Substitutions in a minibinder against human MGME1

The surface covered by the binder on MGME1, a mitochondrial exonuclease, had two parts. One was a helix presenting a phenylalanine and a leucine among polar and basic side chains. The other was a stretch of loop and short helix bearing prolines, phenylalanines, a glutamine and a serine. All structures and binding changes described here were predicted by computation, and none was measured.

Target sequence: VPQNWFPIFNPERSDKPNASDPSVPLKIPLQRNVIPSVTRVLQQTMTKQQVFLLERWKQRMILELGEDGFKEYTSNVFLQGKRFHEALESILSPQETLKERDENLLKSGYIESVQHILKDVSGVRALESAVQHETLNYIGLLDCVAEYQGKLCVIDWKTSEKPKPFIQSTFDNPLQVVAYMGAMNHDTNYSFQVQCGLIVVAYKDGSPAHPHFMDAELCSQYWTKWLLRLEEYTEKKKNQ

Starting binder sequence: SPERLEEIIRKLEEAVKLFEEGKIEEAYEILWEVLEELLELIEETGDPELYEILLRVFEALDLIDEGRPEEAIRILEEAIRRLEELIE

Computed backbone of the complex, before any changes:
């Protein structure tokens, strides 16, 4: 049980915006800050099993590709992920057209992979937007807030070379989603709150992406786990 | 200690039962607990057999993700037998 429990939802906010929805999704700029990001907290508090898997994977790839080949491989994976997120932001932005986009972004199997999910996404409220939790002292950059099948969600887009058919296969992604959600719900730059999450895992070969919907109850369960990870991070930094 | 190995065996048996019943999420949670306990025992003992069992459990999880549950279950049952041999 975390020592500094804090609710994920804000009872002073409705799930409806203060005024008519803006025609342009919110994009709050990320400001330089001394407080940790969600991803840094998660990276610094990896479980022993996660560390073992990462180190074993790294060593096998280095044996197969050599150190230079591994660096090239990881740079390419990072670039593909970045281009995927750029393509999705462009696709979901009401002010852009496909003709203004790099055609190579649209030819990615990852974009093909998510087409069936995008049909169910509407009412985009935020894209690539910063969140801050001033009480718990962390920041993040969420990918998307939009309706998925009629439910307002924090949506996180992921690329994967391996199948992730179960939410348990996505490691810390549920924690990332709820951390963004909790920060957004208490961030004064936002006038509404969100109670559901969605993780979308896209595949390079264009295979149908796996959606992992998180209702409010599931988000609350993962929120407790996120608070424990944040507490662990804080304790580690006190001892450094 | 034999008590910790016996607990790991019971968890593996429960996970196999859950996989057979199609309760994948519950089985996953148990297997991640088993992996943590195995890593702690390996750190304490240096036993290479526990290390090999750990690798087989990771392989079983990959097989579940790949839609090959029958192969995963066989690997987990082998892991159980290998752990039982360590107890005598």
């Amino acid at each position: 049980v975390p020592q500094n429990w804090f609710p994920i939802f804000n009872p002073e906010r409705s799930d409806k915006p203060n005024a008519s929805d803006p025609s342009v999704p919110l994009k709050i700029p990320l400001q330089r800050n001394v407080i940790p990001s969600v991803t840094r907290v998660l990276q610094q508090t990896m479980t022993k099993q996660q560390v073992f898997l990462l180190e074993r994977w790294k060593q096998r790839m280095i044996l197969e590709l050599g150190e230079d080949g591994f660096k090239e491989y990881t740079s390419n994976v990072f670039l593909q992920g970045k281009r995927f997120h750029e393509a999705l932001e462009s696709i979901l932005s009401p002010q852009e057209t496909l003709k203004e986009r790099d055609e190579n972004l649209l030819k990615s199997g990852y974009i093909e992979s998510v087409q069936h999910i995008l049909k169910d996404v509407s009412g985009v409220r935020a894209l690539e937007s910063a969140v801050q939790h001033e009480t718990l002292n962390y920041i993040g950059l969420l990918d998307c807030v939009a309706e998925y099948q009629g439910k307002l969600c924090v949506i996180d887009w992921k690329t994967s070379e391996k199948p992730k058919p179960f939410i348990q296969s996505t490691f810390d992604n549920p924690l990332q989603v709820v951390a963004y959600m909790g920060a957004m719900n208490h961030d004064t730059n936002y006038s509404f709150q969100v109670q559901c999450g969605l993780i979308v895992v896209a595949y390079k070969d264009g295979s149908p992406a796996h959606p992992h919907f998180m209702d409010a109850e599931l988000c609350s369960q993962y929120w407790t786990k996120w608070l424990l990870r944040l507490e662990e991070y804080t304790e580690k930094k006190k001892n450094q | 200690s034999p008590e910790r190995l016996e607990e790991i065996i019971r968890k593996l048996e429960e996970a196999v039962k859950l996989f057979e019943e199609g309760k994948i999420e519950e089985a996953y949670e148990i297997l991640w607990e088993v992996l943590e306990e195995l890593l702690e025992l390996i750190e304490e003992t240096g036993d290479p057999e526990l290390y090999e069992i750990l690798l087989r459990v990771f392989e079983a999880l990959d097989l579940i993700d790949e839609g090959r549950p029958e192969e995963a279950i066989r690997i987990l049952e082998e892991a159980i037998r290998r752990l039982e041999e360590l107890i005598e």

The 88-residue binder met this surface with its second and third helices. Each mutant was compared with the parent, meaning the best design up to that point, which stayed in place unless a replacement is stated. Substitutions were always in the binder, and the residues they are said to touch belong to the target.

The first mutant changed isoleucine 24 to tyrosine and glutamate 43 to valine. Ile24 had rested on target Phe166, and Glu43 had formed a salt bridge with Lys48. The modelled interaction got weaker. Tyr24 still met Phe166, but binder Ile64 lost it, and Val43 made no lasting contact. New salt bridges from binder Glu40 and Asp62 apparently did not compensate.

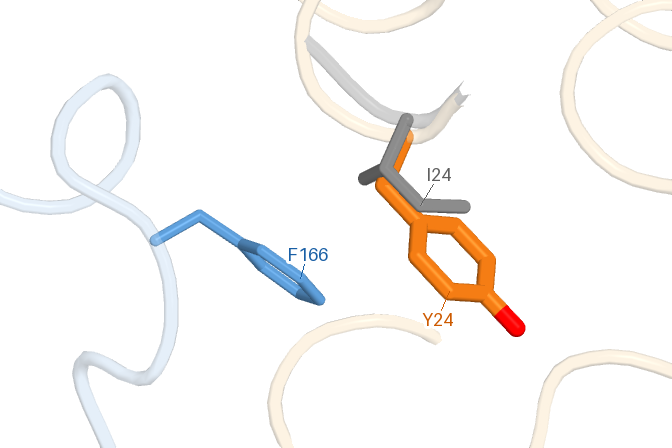
Isoleucine 24 to tyrosine beside target Phe166, with the old side chain gray, the new one orange and the target blue. In every panel, a dashed line is a polar contact in that particular model; a bond that most other predictions lack is treated as absent in the text.

Tyrosine 28 to isoleucine came with glutamate 29 to aspartate. Tyr28 had touched target Phe166 and Gln168 and hydrogen-bonded to Ser169, while Glu29 grazed Gln168. A slightly stronger modelled interaction made this the parent. Ile28 kept Phe166 and Gln168 without the hydrogen bond, suggesting that the hydroxyl was dispensable, and binder Asp62 gained a salt bridge to target Lys162.

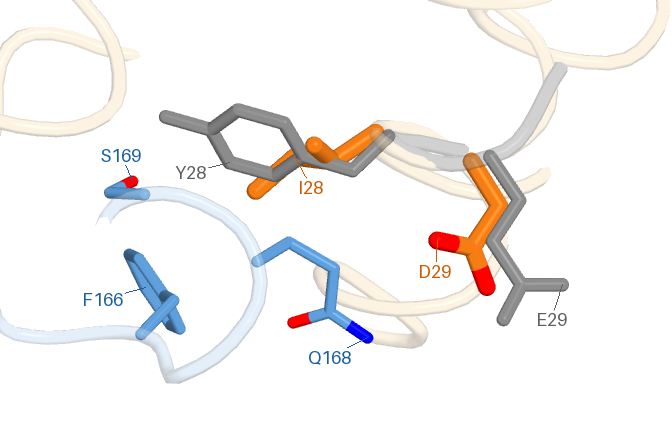
Tyrosine 28 to isoleucine and glutamate 29 to aspartate, with target Phe166, Gln168 and Ser169.

Isoleucine 28 to leucine and aspartate 62 to glutamate replaced a neighbour of target Phe166 and Gln168 and the salt bridge partner of Lys162. The modelled interaction was about the same. Both new residues kept those partners. Binder Asp29 gained a hydrogen bond to Gln168, perhaps offset by binder Leu55 and Phe58 leaving target Phe52.

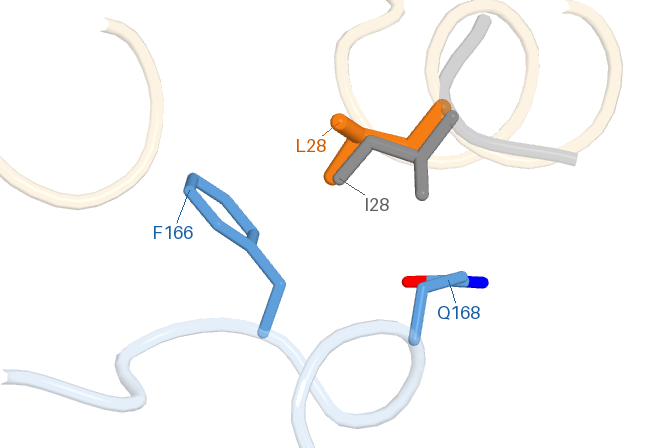
Isoleucine 28 to leucine, with target Phe166 and Gln168.

The next mutant changed glutamate 25 to phenylalanine and phenylalanine 58 to tyrosine. Glu25 had lain against target Phe166 and Gln168, and Phe58 against Phe52 and Leu53. The modelled interaction became far weaker, and the binder could not be placed reliably. A hydroxyl may have been costly on that hydrophobic patch, but neither substitution was tested alone.

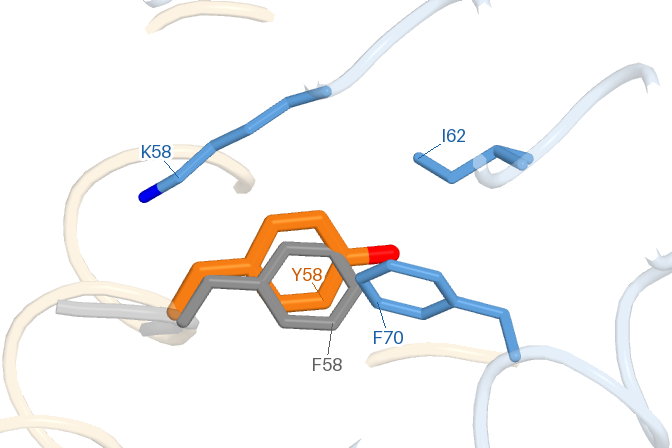
Phenylalanine 58 to tyrosine, with the parent overlaid on the mutant's pose near target Lys58, Ile62 and Phe70.

Glutamate 25 to tyrosine and isoleucine 28 to tyrosine, both at target Phe166 and Gln168, were combined with phenylalanine 58 to leucine, at Phe52 and Leu53. This left the modelled interaction essentially unchanged. Tyr25 added a backbone hydrogen bond with Gln168 and Tyr28 reached Ser169, but Leu58 touched only Leu53. Gains on one patch may have balanced losses on the other.

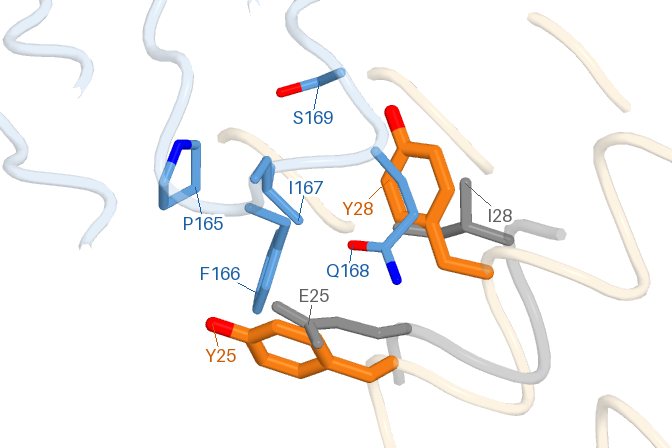
Glutamate 25 and isoleucine 28 each to tyrosine, with target Pro165 through Ser169.

Another mutant joined isoleucine 28 to leucine with glutamate 52 to aspartate. Ile28 had sat on target Phe166 and Gln168, whereas binder Glu52 had no regular partner. The modelled interaction probably got weaker. Leu28 touched the same residues and Asp52 stayed clear of the target, so the contacts offered no explanation.

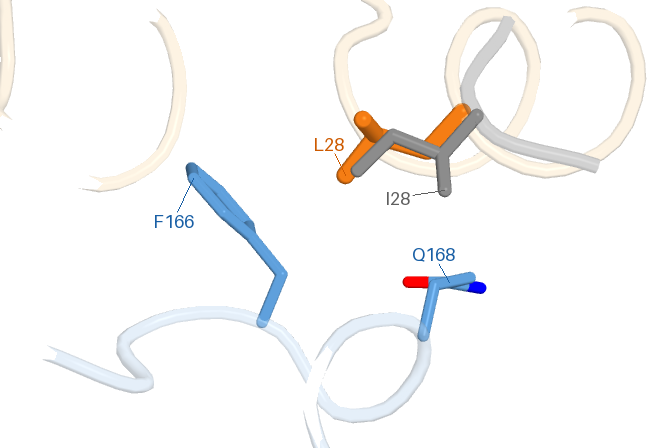
Isoleucine 28 to leucine, beside target Phe166 and Gln168.

Glutamate 36 to serine and leucine 39 to tyrosine replaced two neighbours of target Gln49, the leucine also touching Lys48 and Phe52. The modelled interaction weakened. Ser36 hydrogen-bonded to Gln49 and Tyr39 kept the leucine's partners, yet binder Trp32 lost its hold on Gln49 and binder Ile64 left Phe166. The new bonds may have been worth less than the contacts lost.

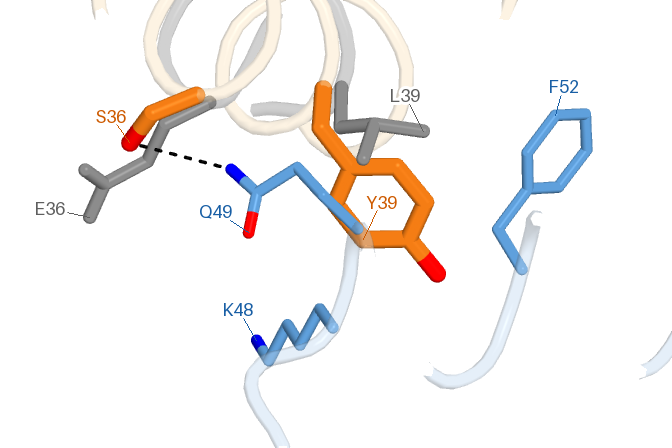
Leucine 39 to tyrosine and glutamate 36 to serine, with target Lys48, Gln49 and Phe52.

Isoleucine 28 to leucine was then paired with leucine 39 to methionine. Ile28 had touched target Phe166 and Gln168, and Leu39 had touched Lys48, Gln49 and Phe52. The modelled interaction got stronger, and both were carried forward. Leu28 kept its partners and Met39 gave up Gln49, while binder Asp29 hydrogen-bonded to Gln168 and binder Glu43 settled against Lys48. A flexible methionine may have let the helix settle differently, though the two substitutions could not be separated.

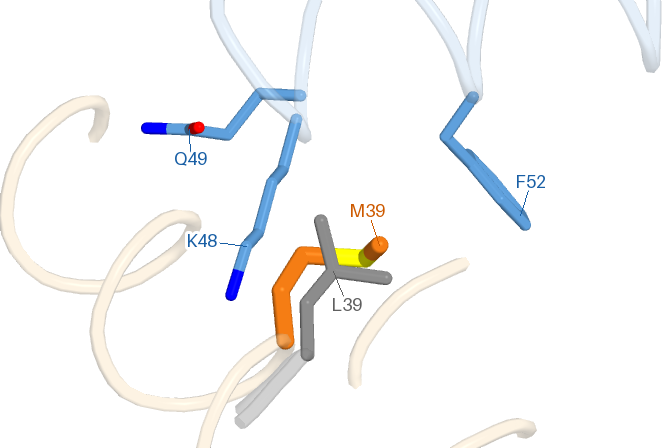
Leucine 39 to methionine, with target Lys48, Gln49 and Phe52.

Methionine 39 to leucine was tried with tyrosine 51 to phenylalanine. Met39 had lain on target Lys48 and Phe52, and Tyr51 had touched Phe52 and hydrogen-bonded to Arg56. The result was a far weaker modelled interaction with no dependable placement. Phenylalanine lacks the hydroxyl for that bond, a plausible cause, although position 39 changed too.

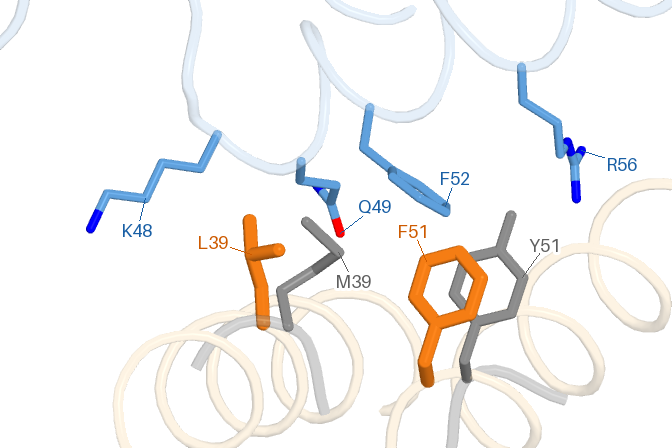
Methionine 39 to leucine and tyrosine 51 to phenylalanine, with target Lys48, Gln49, Phe52 and Arg56.

Methionine 39 to leucine, at target Lys48 and Phe52, next accompanied leucine 55 to tyrosine, at Phe52 and Arg56. The modelled interaction weakened greatly, and the binder's position became uncertain. Earlier parents had accommodated Leu39, so the tyrosine ring may have been too bulky, alone or in this pairing.

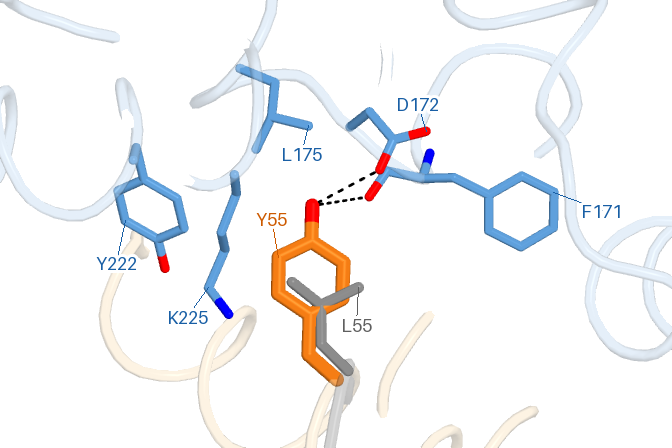
Leucine 55 to tyrosine, with the parent overlaid on the mutant's pose near target Phe171, Asp172, Leu175, Tyr222 and Lys225.

One mutant combined methionine 39 to leucine, phenylalanine 58 to methionine, glutamate 59 to aspartate, aspartate 62 to glutamate and glutamate 66 to tyrosine. Met39 had touched target Lys48 and Phe52, and Phe58 had covered Phe52 and Leu53. Glu59 had no lasting partner, while Asp62 skimmed Lys162 and Glu66 skimmed Pro163. The modelled interaction grew slightly stronger, and this became the parent. Leu39 met Gln49 and Phe52, Met58 added Arg56, Glu62 formed a salt bridge to Lys162 and Tyr66 rested on Pro163, while Asp59 stayed free. The wider coverage may explain the small gain.

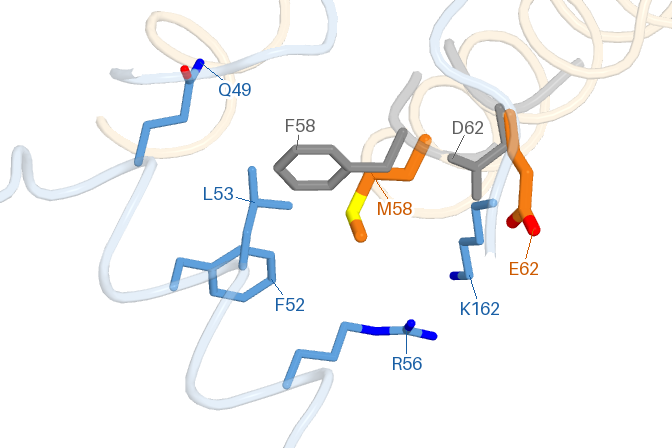
Phenylalanine 58 to methionine and aspartate 62 to glutamate, with target Gln49, Phe52, Leu53, Arg56 and Lys162.

Glutamate 62 to aspartate and tyrosine 66 to leucine changed the residues bridging to target Lys162 and resting on Pro163. A slightly weaker modelled interaction followed. Leu66 retained Pro163, but the shorter Asp62 hardly reached Lys162 and binder Ile64 left Phe166. Either loss could have mattered.

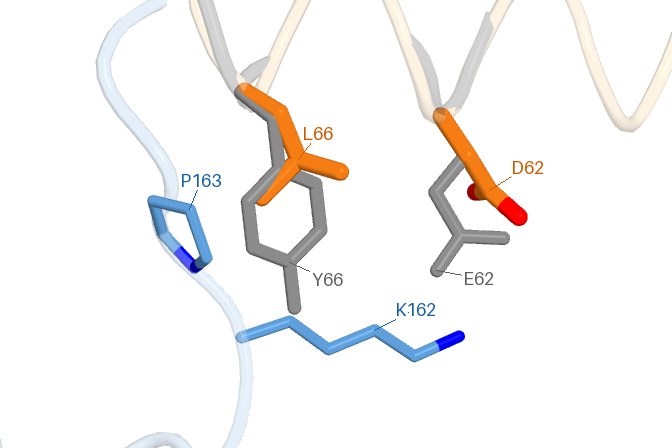
Tyrosine 66 to leucine and glutamate 62 to aspartate, with target Lys162 and Pro163.

Leucine 35 to methionine, methionine 58 to isoleucine, leucine 61 to methionine and glutamate 62 to aspartate came together. Leu35 had touched target Gln49, and Met58 had spanned Phe52, Leu53 and Arg56. Leu61 had no regular contact, and Glu62 had paired with Lys162. The modelled interaction got far stronger, and all four were kept. Met35 now reached Leu53 as well as Gln49, Ile58 lay on Phe52 and Leu53, and binder Glu36 and Leu39 gained Gln49 and Lys48 respectively. Met61 stayed off the target and Asp62 lost the salt bridge, so a closer fit around the target helix seemed the likeliest reason.

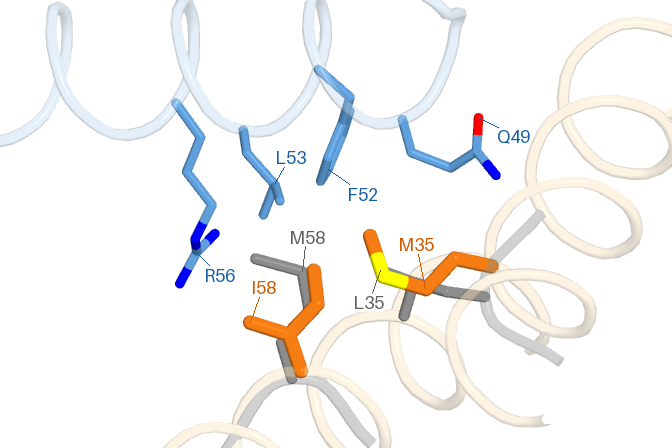
Methionine 58 to isoleucine and leucine 35 to methionine, with target Gln49, Phe52, Leu53 and Arg56.

The following mutant changed tryptophan 32 to histidine, methionine 35 to isoleucine, leucine 39 to glutamate and leucine 54 to tyrosine. Trp32 had lain against target Gln49, Leu53 and Phe171, with hydrogen bonds to Gln49 and the Gln168 backbone. Met35 had touched Gln49 and Leu53, Leu39 had touched Lys48, Gln49 and Phe52, and Leu54 had met Phe52. The modelled interaction was far weaker, with the binder in a different pose. His32 and Tyr54 only brushed the target, Ile35 had no lasting contact, and Glu39 paired with Arg56. Reshaping so much of the hydrophobic face, and adding a charge, probably undid the fit.

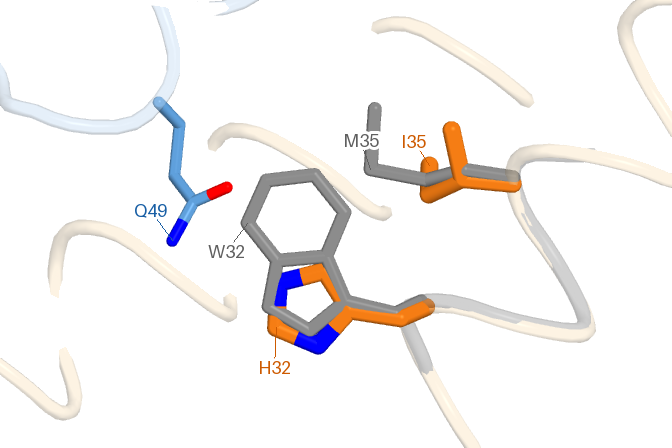
Tryptophan 32 to histidine and methionine 35 to isoleucine, with the parent overlaid on the mutant's pose near target Gln49.

Isoleucine 24 to valine, aspartate 29 to serine, glutamate 40 to tyrosine and leucine 55 to aspartate were tested jointly. Ile24 had rested on target Phe166, Asp29 had hydrogen-bonded to Gln168, Glu40 had grazed Lys48 and Leu55 had lain along Arg56. The modelled interaction weakened sharply, leaving no trustworthy pose. Aspartate is a poor helix former and may have been unsuited to the vicinity of Phe52 despite the nearby arginine, but any of the four could have contributed.

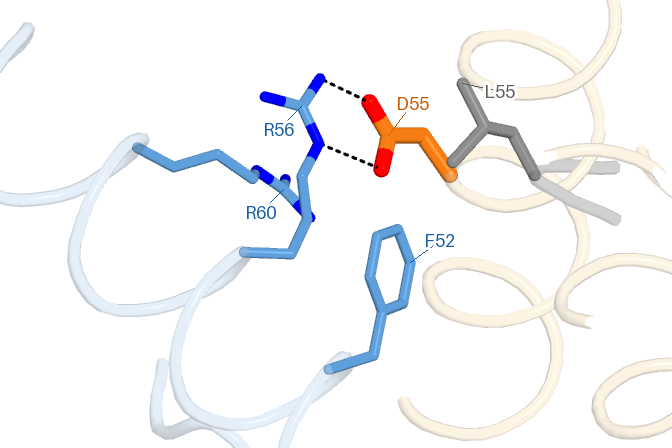
Leucine 55 to aspartate, with target Phe52, Arg56 and Arg60.

Next came isoleucine 24 to methionine, leucine 39 to isoleucine, leucine 55 to isoleucine, methionine 61 to tryptophan and tyrosine 66 to glutamate. Ile24 had touched target Phe166, Leu55 had touched Arg56, and Tyr66 had touched Pro163. Leu39 had spanned Lys48, Gln49 and Phe52, and Met61 had no regular partner. The modelled interaction strengthened, giving a new parent. Met24 and Ile39 kept their contacts, Ile55 added Phe52, and Glu66 nearly let go of Pro163. Trp61 lay against Gln168 and hydrogen-bonded to Ser169, so its large ring plausibly filled a gap.

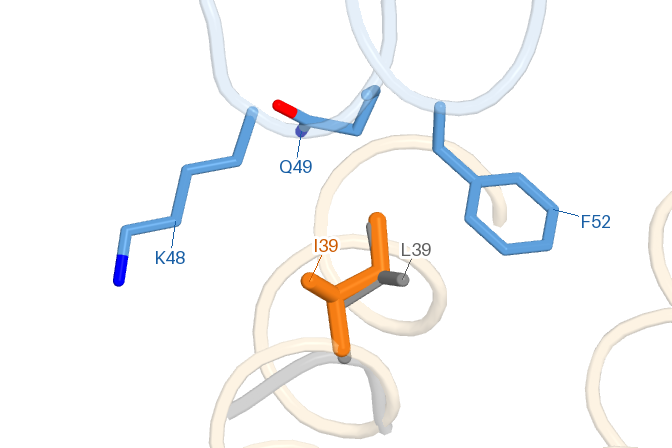
Leucine 39 to isoleucine, with target Lys48, Gln49 and Phe52.

Tryptophan 61 to histidine, made alone, changed that partner of target Gln168 and Ser169. The modelled interaction got far weaker. His61 kept the hydrogen bond to Ser169 but no longer covered Gln168, and binder Met35 lost Gln49 and Leu53. This suggested that the breadth of the indole mattered beyond its hydrogen bond, perhaps by seating the binder across both patches.

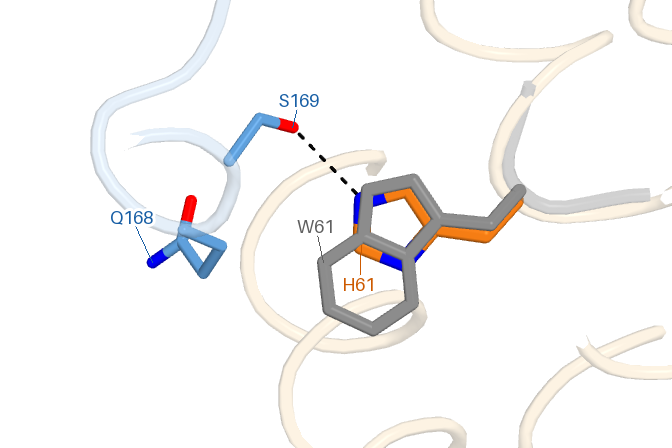
Tryptophan 61 to histidine, with target Gln168 and Ser169.

Aspartate 29 to glutamate, leucine 54 to isoleucine and isoleucine 58 to valine formed another mutant. Asp29 had hydrogen-bonded to target Gln168, Leu54 had touched Phe52, and Ile58 had touched Phe52 and Leu53. The modelled interaction barely moved. Glu29 and Ile54 preserved their contacts, while Val58 lost Phe52 and binder Trp32 lost Phe171. Other residues around Phe52 may have made the smaller valine tolerable.

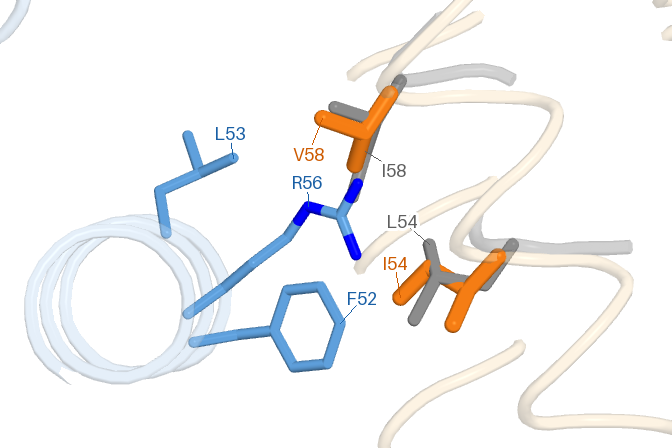
Isoleucine 58 to valine and leucine 54 to isoleucine, with target Phe52, Leu53 and Arg56.

Isoleucine 58 to tryptophan was paired with glutamate 66 to tyrosine. Ile58 had sat on target Phe52 and Leu53, and Glu66 had brushed Pro163. The modelled interaction held steady. Trp58 kept Leu53 and exchanged Phe52 for Phe171, Tyr66 rested on Pro163, and binder Met35 took over from Ile55 at Phe52. These exchanges seemed to cancel.

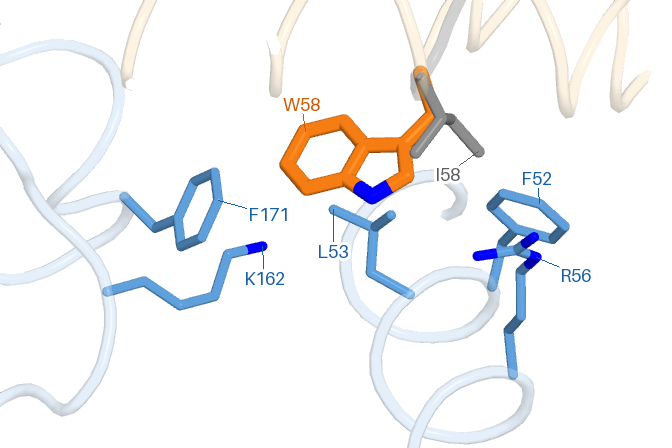
Isoleucine 58 to tryptophan, with target Phe52, Leu53, Arg56, Lys162 and Phe171.

The best design overall was the mutant that introduced Trp61. Its interface was confidently predicted, and its modelled interaction was far stronger than that of the starting binder. It differed from the start in carrying Met24, Leu28, Asp29, Met35, Ile39, Ile55, Ile58, Asp59 and Trp61.

Final binder sequence: SPERLEEIIRKLEEAVKLFEEGKMEEALDILWEVMEELIELIEETGDPELYEILIRVIDAWDLIDEGRPEEAIRILEEAIRRLEELIE

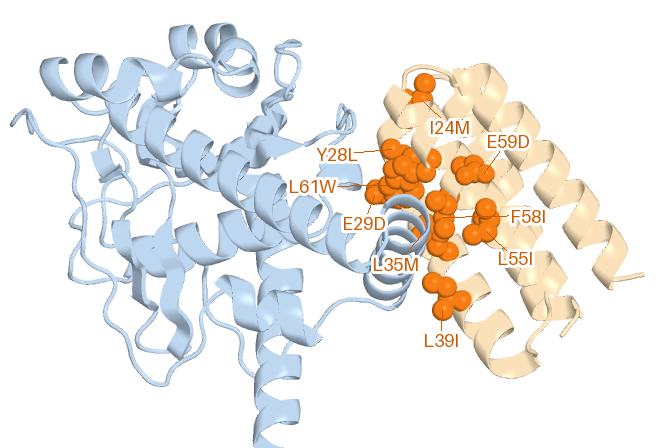
The final complex, with the target pale blue, the binder pale orange and the side chains that differ from the start as orange spheres.

The predictions favored a hydrophobic face around target Phe52 and Leu53, built from binder Trp32, Met35, Tyr51 and aliphatic side chains at 39, 54, 55 and 58. Position 58 accepted nonpolar residues from valine to tryptophan. On the other patch, they favored binder Met24, Leu28 and Ile64 around target Phe166, an acid at 29 bonding to Gln168, and Asp65 bonding to Ser169. Tryptophan at 61, against Gln168 and Ser169, was the one preference isolated by a single substitution. Binder glutamates at 40 and 43 suited target Lys48, whereas contacts with Lys162 and Pro163 appeared optional.

The predictions disfavored histidine at binder position 61. With less certainty, because each came with other substitutions, they also argued against replacing Trp32, removing the Tyr51 hydroxyl, putting tyrosine at 39, 54, 55 or 58, and placing an acid at 39 or 55.